# Reshaping an antibody interface against RsfS

The starting design was an antibody Fv directed at ribosomal silencing factor RsfS from a Verrucomicrobiota bacterium. All structures and binding effects described here came from prediction rather than laboratory testing.

Target sequence: MSLEGLELARRCHAFADSKKASEPVLLDLRALGGASDFFLIVSGDSEPHLKAIAGEVERGVREECGRRPFRVSGNSASQWVILDYGDVLVHVMHTQKRRFYRLEDLWGDAARLEVG

Starting design: VH: QVQLVQSGAEVKKPGASVKVSCKASGYTFTNYFIHWVRQAPGQGLEWMGYIYPKDGDTKYAQNFQDRVTMTRDTSISTAYMELSRLRSDDTAVYYCARNLPIALPGTMAYWGQGTTVTVSS VL: DIVMSQSPSSLSASVGDRVTITCKSSQSDDDDDDNELALAWYQQKPGKSPKLLIYWASYRQSGVPDRFSGSGSGTDFTLTISSLQPEDFATYYCQQASQYGTFGQGTKLEIK

The two are predicted to dock like this:
């Protein structure tokens, strides 16, 4: 049985947290009509850290939730990685890029959910 | 639905100023960037700057830094762009555009209809 | 500052053709200009406002037909129309969508 939706998003957070990802935000986009139902945004402070976070989310979701991403966009060198599961997009971002672009303000119309 | 409605066409003489308005509806005006982009006849798109209506923060393209002012009135959900010391090469269609919230602030998902500004002697 | 260069400047193609437009970004000393997920594509028909097609280099905006696709990384990006339709006659722009909003010079697509 594979997890999906909010349950998948919360499991993704747990995997990211096991690699010390910071500043988790879970957004419910269903009212906004986007291509995805949920965004999980987490951060790291270096390229190896971003790679470790994204890798653990991908491994854990595959091994424990039975899911693979439809697409992986970006990479740790670009300081922004997207793991696209369709219903959940996991954004792994460098802390400085996240702050520079003010991304949490831009998602202000999305409902913010508890991660755990 | 998101809608950006701009003020009507303007004819100006060199040396004058023009102020174009952009009235927003269908969303929370303060939560999204408003960009201004112009297009001279037969030319491509030229970014002029943005305003973030929540705090009024602006950033202007270098070529316009000393002549452009972007403002907003949050009580009527309206952004403004004023270009001073007009020259004939400022003749263009001026667009406002709102960003796409799930992408970077510069990604422009919703556009006004455009305002033609003609600068002639 | 990043400069976005598109090629070709114009092209003619027939309905049903596969069309590819390329966009190259210049290298920049500013790390904020190098975010490849900032790449967007727009379509503009004569007399109309631009329309967002692609964001994050490869994601289609809502309502955009699936014959439009984007790809690329680093400094090299492409927009592909897999089977050209009469309504695709337009000018296409790439954009580096960081806070500076830099556009390419445009590619005019004419249908034979």
């Amino acid at each position: 049985m594979s997890l999906e939706g909010l349950e998948l998003a919360r499991r993704c957070h747990a995997f990211a947290d096991s690699k010390k990802a910071s500043e988790p935000v879970l957004l419910d986009l269903r009212a906004l009509g986007g291509a995805s139902d949920f965004f999980l945004i987490v951060s790291g402070d270096s390229e190896p850290h971003l790679k470790a976070i994204a890798g653990e989310v991908e491994r854990g979701v595959r091994e424990e939730c039975g899911r693979r991403p439809f697409r992986v966009s970006g990479n740790s060198a670009s300081q922004w990685v997207i793991l696209d599961y369709g219903d959940v997009l996991v954004h792994v971002m460098h802390t400085q890029k996240r702050r520079f672009y003010r991304l949490e303000d831009l998602w202000g119309d999305a409902a913010r959910l508890e991660v755990g | 639905q998101v809608q950006l409605v701009q003020s009507g066409a303007e004819v100006k003489k060199p040396g004058a100023s023009v102020k174009v308005s952009c009235k927003a509806s269908g969303y929370t005006f303060t939560n999204y960037f408003i960009h201004w982009v112009r297009q001279a006849p037969g030319q491509g798109l030229e970014w002029m700057g943005y305003i973030y209506p929540k705090d009024g923060d602006t950033k202007y393209a270098q070529n316009f830094q000393d002549r452009v002012t972007m403002t907003r009135d949050t009580s009527i959900s309206t952004a403004y762009m004023e270009l001073s010391r007009l020259r004939s090469d400022d003749t263009a269609v001026y667009y406002c555009a709102r960003n796409l919230p799930i992408a970077l602030p510069g990604t422009m998902a919703y556009w006004g209809q455009g305002t033609t500004v003609t600068v002639s002697s | 500052d990043i400069v976005m260069s598109q090629s070709p400047s114009s092209l003619s193609a027939s309905v049903g053709d596969r069309v590819t437009i390329t966009c190259k970004s210049s290298q920049s000393d500013d790390d904020d200009d190098d975010n490849e997920l900032a790449l967007a594509w727009y379509q503009q028909k004569p007399g109309k406002s631009p329309k967002l097609l692609i964001y994050w280099a490869s994601y289609r905006q809502s309502g955009v037909p699936d014959r439009f696709s984007g790809s690329g990384s680093g400094t090299d990006f492409t927009l592909t129309i897999s089977s050209l339709q009469p309504e695709d006659f337009a000018t296409y722009y790439c954009q580096q969508a960081s806070q500076y909003g830099t556009f390419g010079q445009g590619t005019k697509l004419e249908i034979k």

Residues are numbered sequentially along each chain. Heavy-chain Ile102, Leu104 and Pro105, with light-chain Leu37 and Trp56, covered a hydrophobic target surface including Phe39, Trp80, Ile82, Tyr101 and Leu106. Around it, polar contacts reached target Arg71, Asp84, Arg102 and Asp109. This design was the first parent sequence, meaning the best so far, from which new designs were made.

## 1. Heavy-chain 105, light-chain 36 and 59

Evaluating heavy-chain proline 105 to glycine, with light-chain glutamate 36 to aspartate and tyrosine 59 to asparagine, suggested far poorer binding. No reliable pose emerged. Previously, the proline had rested against target Tyr101 and Leu106, while the tyrosine lay against target Arg71 and hydrogen-bonded to Asp84. Removing both rings may have cost that support, and the mutations were dropped.

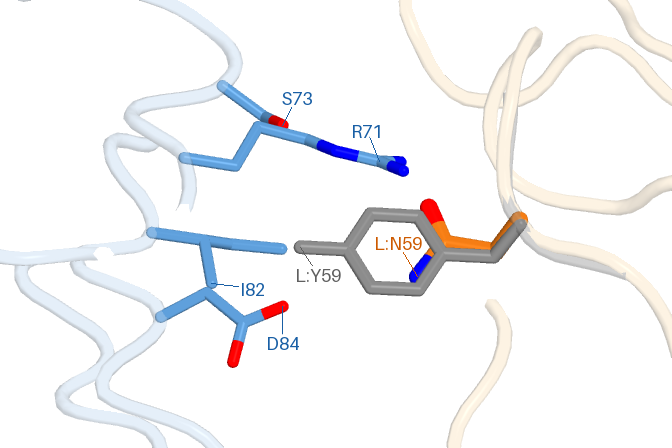
Light-chain tyrosine 59 (old side chain, gray) to asparagine (new, orange), overlaid on the parent pose near target Arg71 and Asp84 (blue). In every panel, a dashed line is a polar contact in that particular model; the description keeps to bonds found in a majority of the models.

## 2. Heavy-chain 99 and 105, light-chain 58

Changing heavy-chain asparagine 99 to proline and proline 105 to arginine, plus light-chain serine 58 to glycine, badly hurt predicted binding. This design also could not be placed reliably and was discarded. The asparagine had only grazed target Leu106, while the serine had hydrogen-bonded to target Arg71. Both designs so far lacked heavy-chain Pro105, hinting that its rigid, nonpolar ring mattered, although neither isolated it.

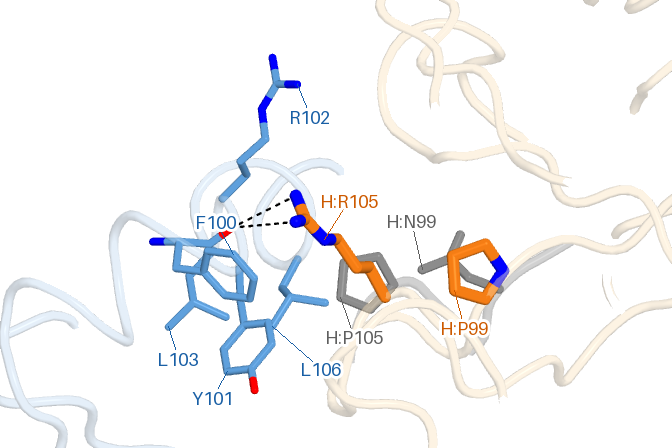
Heavy-chain proline 105 to arginine and asparagine 99 to proline, near target Tyr101 and Leu106.

## 3. Heavy-chain 32 and 104, light-chain 31

After heavy-chain tyrosine 32 to asparagine and leucine 104 to methionine, with light-chain aspartate 31 to glutamate, the antibody was predicted to hold on about as tightly as the parent sequence, which was retained. Methionine preserved the hydrophobic contact with target Trp80 and Tyr101. The other two positions lost hydrogen bonds to target Asp109 and Lys97, perhaps offset by new light-chain contacts with target Gly74 and Ser78.

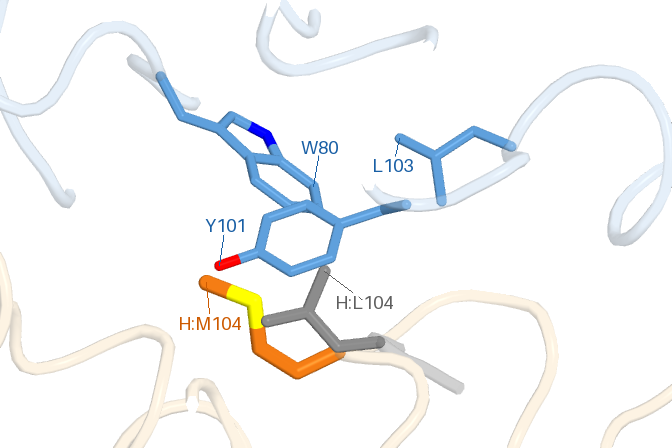
Heavy-chain leucine 104 to methionine, near target Trp80 and Tyr101.

## 4. Light-chain 56

In the computational screen, light-chain tryptophan 56 to leucine was predicted to strengthen binding. Tryptophan had spanned target Phe39, Trp80, Ile82, Leu89 and His91, whereas leucine reached only Trp80, so local contacts did not explain the gain. The antibody may have settled differently: heavy-chain Thr28, Asn31 and Tyr32 gained contacts at target Gly108 and Asp109, though a salt bridge to target Arg102 disappeared. This became the parent sequence.

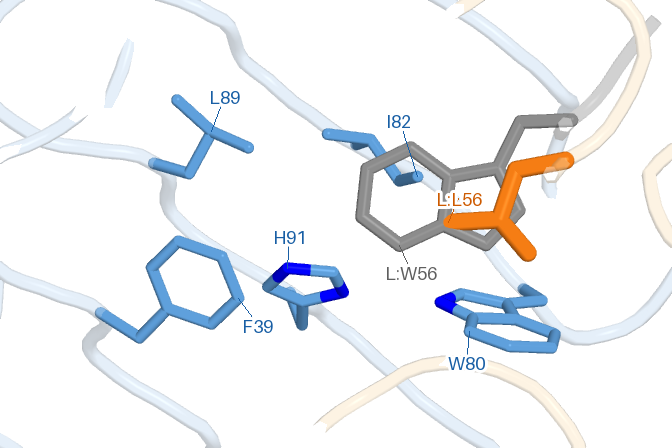
Light-chain tryptophan 56 to leucine, near target Phe39, Trp80 and Ile82.

## 5. Heavy-chain 102 and 107, light-chain 36

The design carrying heavy-chain isoleucine 102 to glycine and threonine 107 to aspartate, plus light-chain glutamate 36 to aspartate, was expected to associate far less readily and was dropped. Position 102 lost its packing against target Leu27, Phe39 and Trp107 and its backbone hydrogen bond to target Leu106. The shortened light-chain side chain lost its bond to target Asn75. Heavy-chain 107 made no lasting contact in either form, and no single mutation could be blamed.

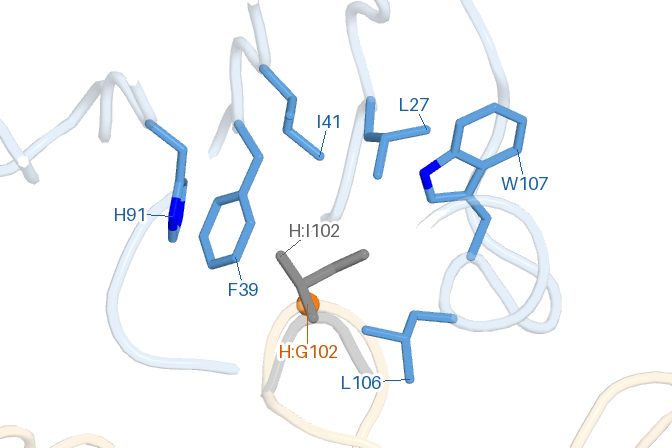
Heavy-chain isoleucine 102 to glycine, near target Phe39, Leu106 and Trp107.

## 6. Heavy-chain 32 and 52, light-chain 33

The computed effect of heavy-chain tyrosine 32 to asparagine and tyrosine 52 to lysine, with light-chain aspartate 33 to glutamate, was strongly detrimental. Asparagine kept a hydrogen bond to target Asp109 but lost the ring's packing. Lysine formed a salt bridge with target Asp105 yet sat near target Arg102, where like charges may have repelled. The light-chain position lost only a glancing contact with target Lys97. The parent sequence stood.

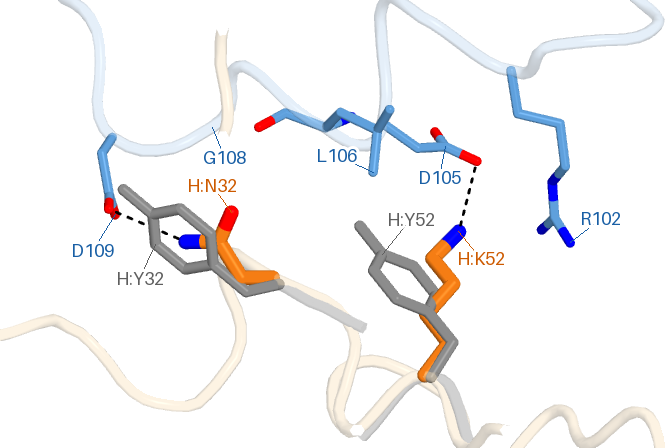
Heavy-chain tyrosine 32 to asparagine and tyrosine 52 to lysine, near target Arg102, Asp105 and Asp109.

## 7. Heavy-chain 50, light-chain 56 and 59

Modelling heavy-chain tyrosine 50 to tryptophan, with light-chain leucine 56 to methionine and tyrosine 59 to lysine, suggested poorer binding. Position 50 lost its hydrogen bond to target Arg102, and methionine touched target Leu89 instead of Trp80. Lysine paired with target Asp84 but gave up tyrosine's packing against target Arg71, Ile82 and Leu89. New salt bridges apparently did not repay these losses, and nothing was kept.

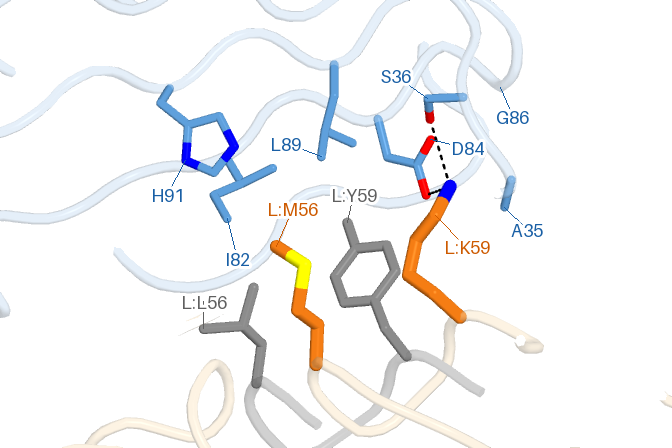
Light-chain tyrosine 59 to lysine and leucine 56 to methionine, near target Asp84 and Leu89.

## 8. Heavy-chain 102 and 103, light-chain 56

Changing heavy-chain isoleucine 102 to glycine and alanine 103 to valine, plus light-chain leucine 56 to tryptophan, helped predicted binding. Tryptophan regained its broad hydrophobic footprint around target Trp80, while valine, like alanine, merely brushed target Leu106. Glycine shed isoleucine's packing but, unlike in design 5, kept the backbone bond to target Leu106. Given design 4, the preferred residue at light-chain 56 probably depended on its surroundings. All three mutations entered the parent sequence.

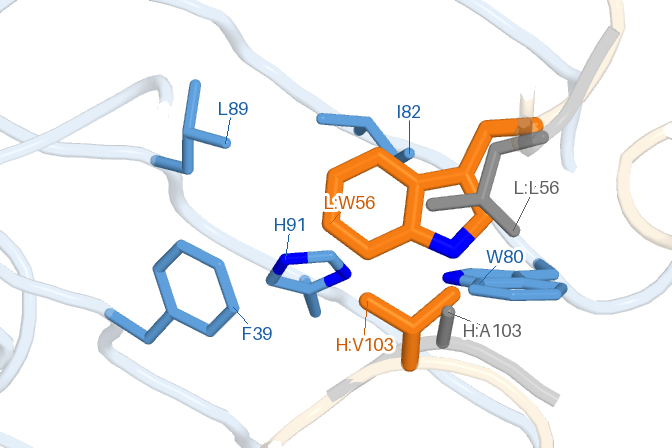
Light-chain leucine 56 to tryptophan and heavy-chain alanine 103 to valine, near target Phe39, Trp80 and His91.

## 9. Heavy-chain 101, light-chain 34 and 61

After heavy-chain proline 101 to valine, with light-chain aspartate 34 to asparagine and glutamine 61 to alanine, the modelled antibody held on about as tightly as the parent sequence. Valine added target Leu29 and Trp107 to proline's contact with Leu32, while neither light-chain position steadily touched the target. However, light-chain Asp33 let go of target Lys97 and Tyr101, possibly cancelling the gain. The mutations were not carried forward.

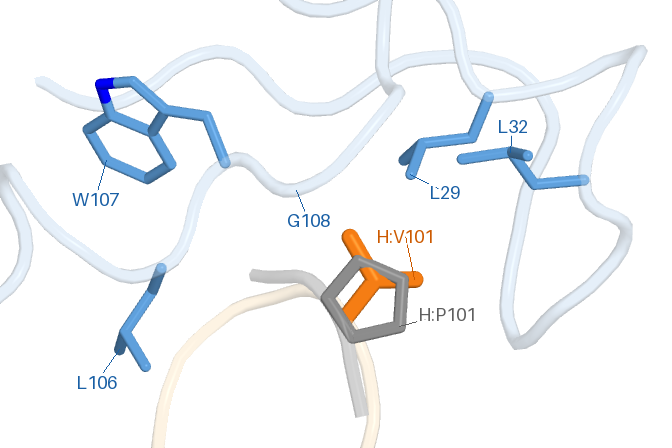
Heavy-chain proline 101 to valine, near target Leu29, Leu32 and Trp107.

## 10. Heavy-chain 32

In the screen, heavy-chain tyrosine 32 to asparagine alone was predicted to weaken binding and was rejected. Tyrosine had lain against target Gly108 and Asp109, hydrogen-bonding to the latter's backbone and side chain. Asparagine scarcely reached that aspartate. This isolated a cost that accompanying mutations may have masked in design 3.

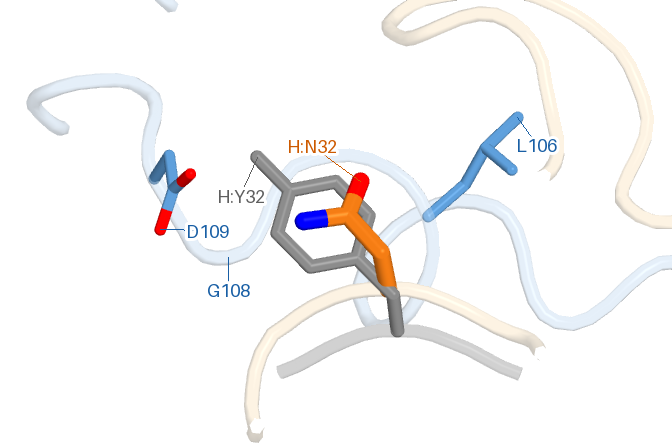
Heavy-chain tyrosine 32 to asparagine, near target Gly108 and Asp109.

## 11. Heavy-chain 31 and 102, light-chain 56

With heavy-chain asparagine 31 to threonine and glycine 102 to arginine, plus light-chain tryptophan 56 to serine, the antibody was expected to associate far less readily. Without a trustworthy pose, explanations remained tentative. The asparagine had bonded to target Asp109, arginine brought bulk and charge to a hydrophobic region, and serine could hardly cover tryptophan's patch. The parent sequence was unchanged.

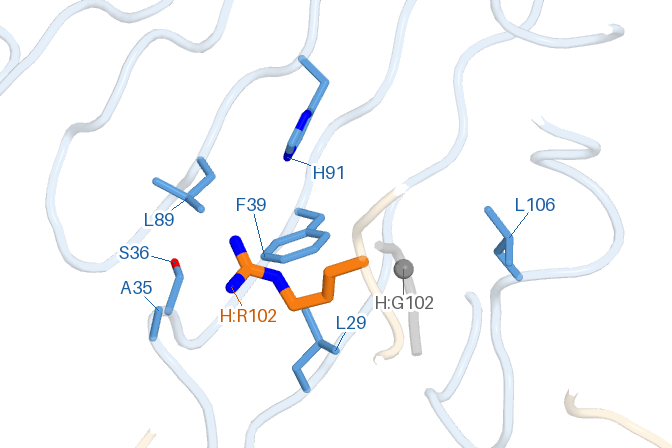
Heavy-chain glycine 102 to arginine, overlaid on the parent pose near target Phe39 and Leu106.

## 12. Heavy-chain 102, light-chain 38 and 58

The predicted effect of heavy-chain glycine 102 to serine, with light-chain alanine 38 to isoleucine and serine 58 to aspartate, was detrimental. The new serine kept the backbone bond and touched target Phe39, and isoleucine reached target Tyr101. Aspartate, despite its complementary charge, lost the side-chain hydrogen bond to target Arg71. These mixed changes did not clearly explain the decline, and the design was set aside.

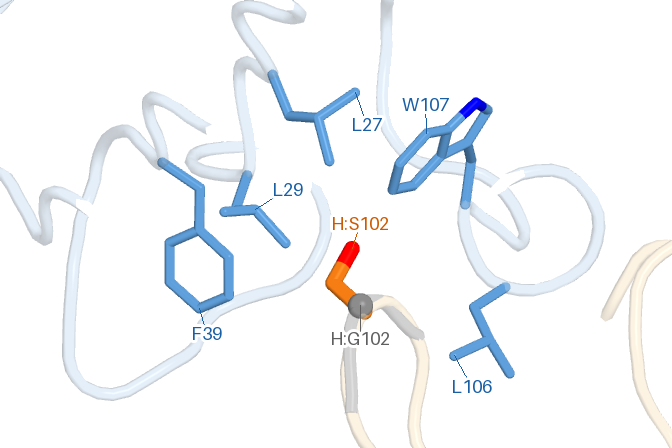
Heavy-chain glycine 102 to serine, near target Phe39 and Leu106.

## 13. Heavy-chain 28

Evaluating heavy-chain threonine 28 to tyrosine suggested poorer binding. Threonine had hydrogen-bonded to target Asp109 through both backbone and side chain, whereas tyrosine only leaned against it. A short hydroxyl-bearing side chain seemed better placed for this carboxylate, and threonine stayed.

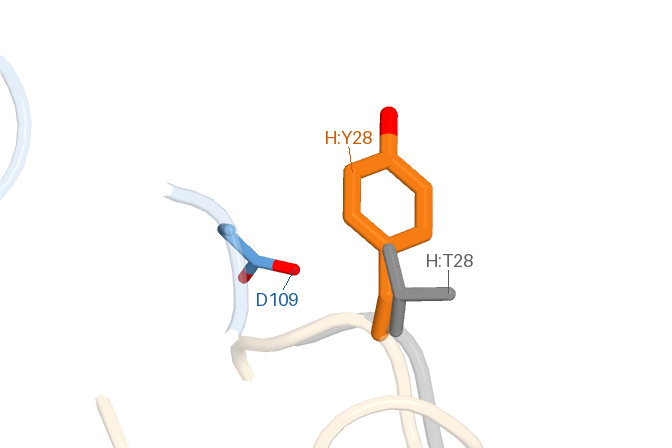
Heavy-chain threonine 28 to tyrosine, near target Asp109.

## 14. Heavy-chain 101 and 106, light-chain 34

Changing heavy-chain proline 101 to valine and glycine 106 to histidine, plus light-chain aspartate 34 to asparagine, helped predicted binding, and all three were kept. Valine again reached target Leu29, Leu32 and Trp107, and heavy-chain Val103 now nestled against target Trp80, His91 and Met93. Neither histidine nor asparagine made lasting target contact. Histidine may have reshaped its loop, but comparison with design 9 could not isolate it, because that design also changed light-chain 61.

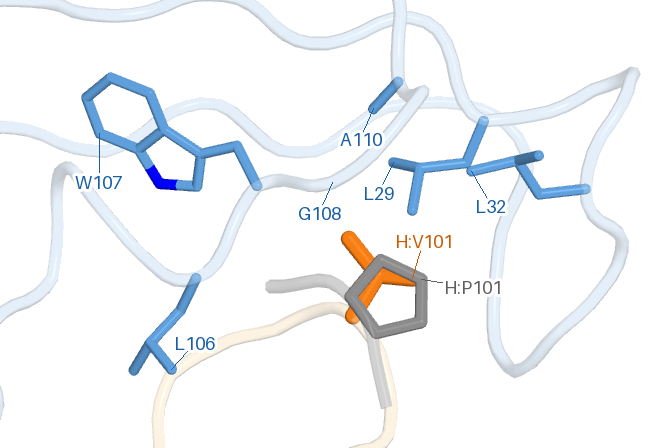
Heavy-chain proline 101 to valine, beside target Leu29, Leu32 and Trp107.

## What the predictions favored

Design 14 was the best overall, with far better predicted binding than the start. It differed by heavy-chain Val101, Gly102, Val103 and His106, and light-chain Asn34.

Final sequence: VH: QVQLVQSGAEVKKPGASVKVSCKASGYTFTNYFIHWVRQAPGQGLEWMGYIYPKDGDTKYAQNFQDRVTMTRDTSISTAYMELSRLRSDDTAVYYCARNLVGVLPHTMAYWGQGTTVTVSS VL: DIVMSQSPSSLSASVGDRVTITCKSSQSDDDDDNNELALAWYQQKPGKSPKLLIYWASYRQSGVPDRFSGSGSGTDFTLTISSLQPEDFATYYCQQASQYGTFGQGTKLEIK

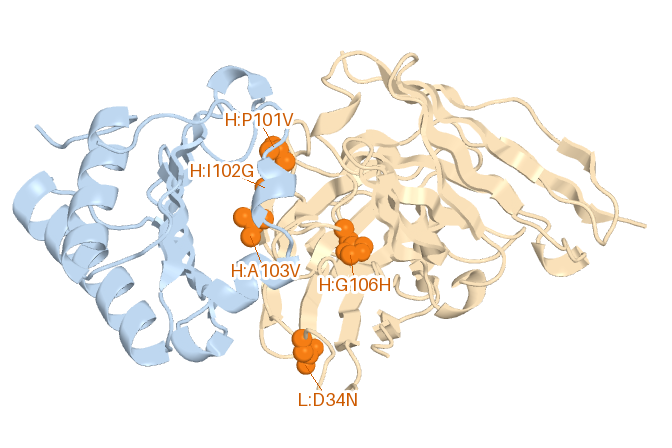
The final complex, with the target pale blue, the antibody pale orange and side chains differing from the start as orange spheres.

The predictions favored a hydrophobic center. Nonpolar heavy-chain Val101, Val103, Leu104 and Pro105 covered target Leu32, Trp80, Tyr101 and Leu106, while the small heavy-chain Gly102 bonded to the target backbone. Light-chain 56 suited a hydrophobic residue: leucine in the starting context, tryptophan alongside the remodelled heavy-chain loop.

At the rim, they favored well-placed hydrogen bonds: heavy-chain Thr28, Asn31 and Tyr32 around target Asp109, and light-chain Ser58 and Tyr59 at target Arg71 and Asp84. Acidic heavy-chain Asp57 and light-chain Asp33 complemented target Arg102 and Lys97.

The clearest mutations to avoid were heavy-chain threonine 28 to tyrosine and tyrosine 32 to asparagine, each tested alone. Combined mutations argued less directly against replacing heavy-chain Pro105 or light-chain Tyr59, shortening light-chain Glu36, or placing positive charge at heavy-chain 52 or 102.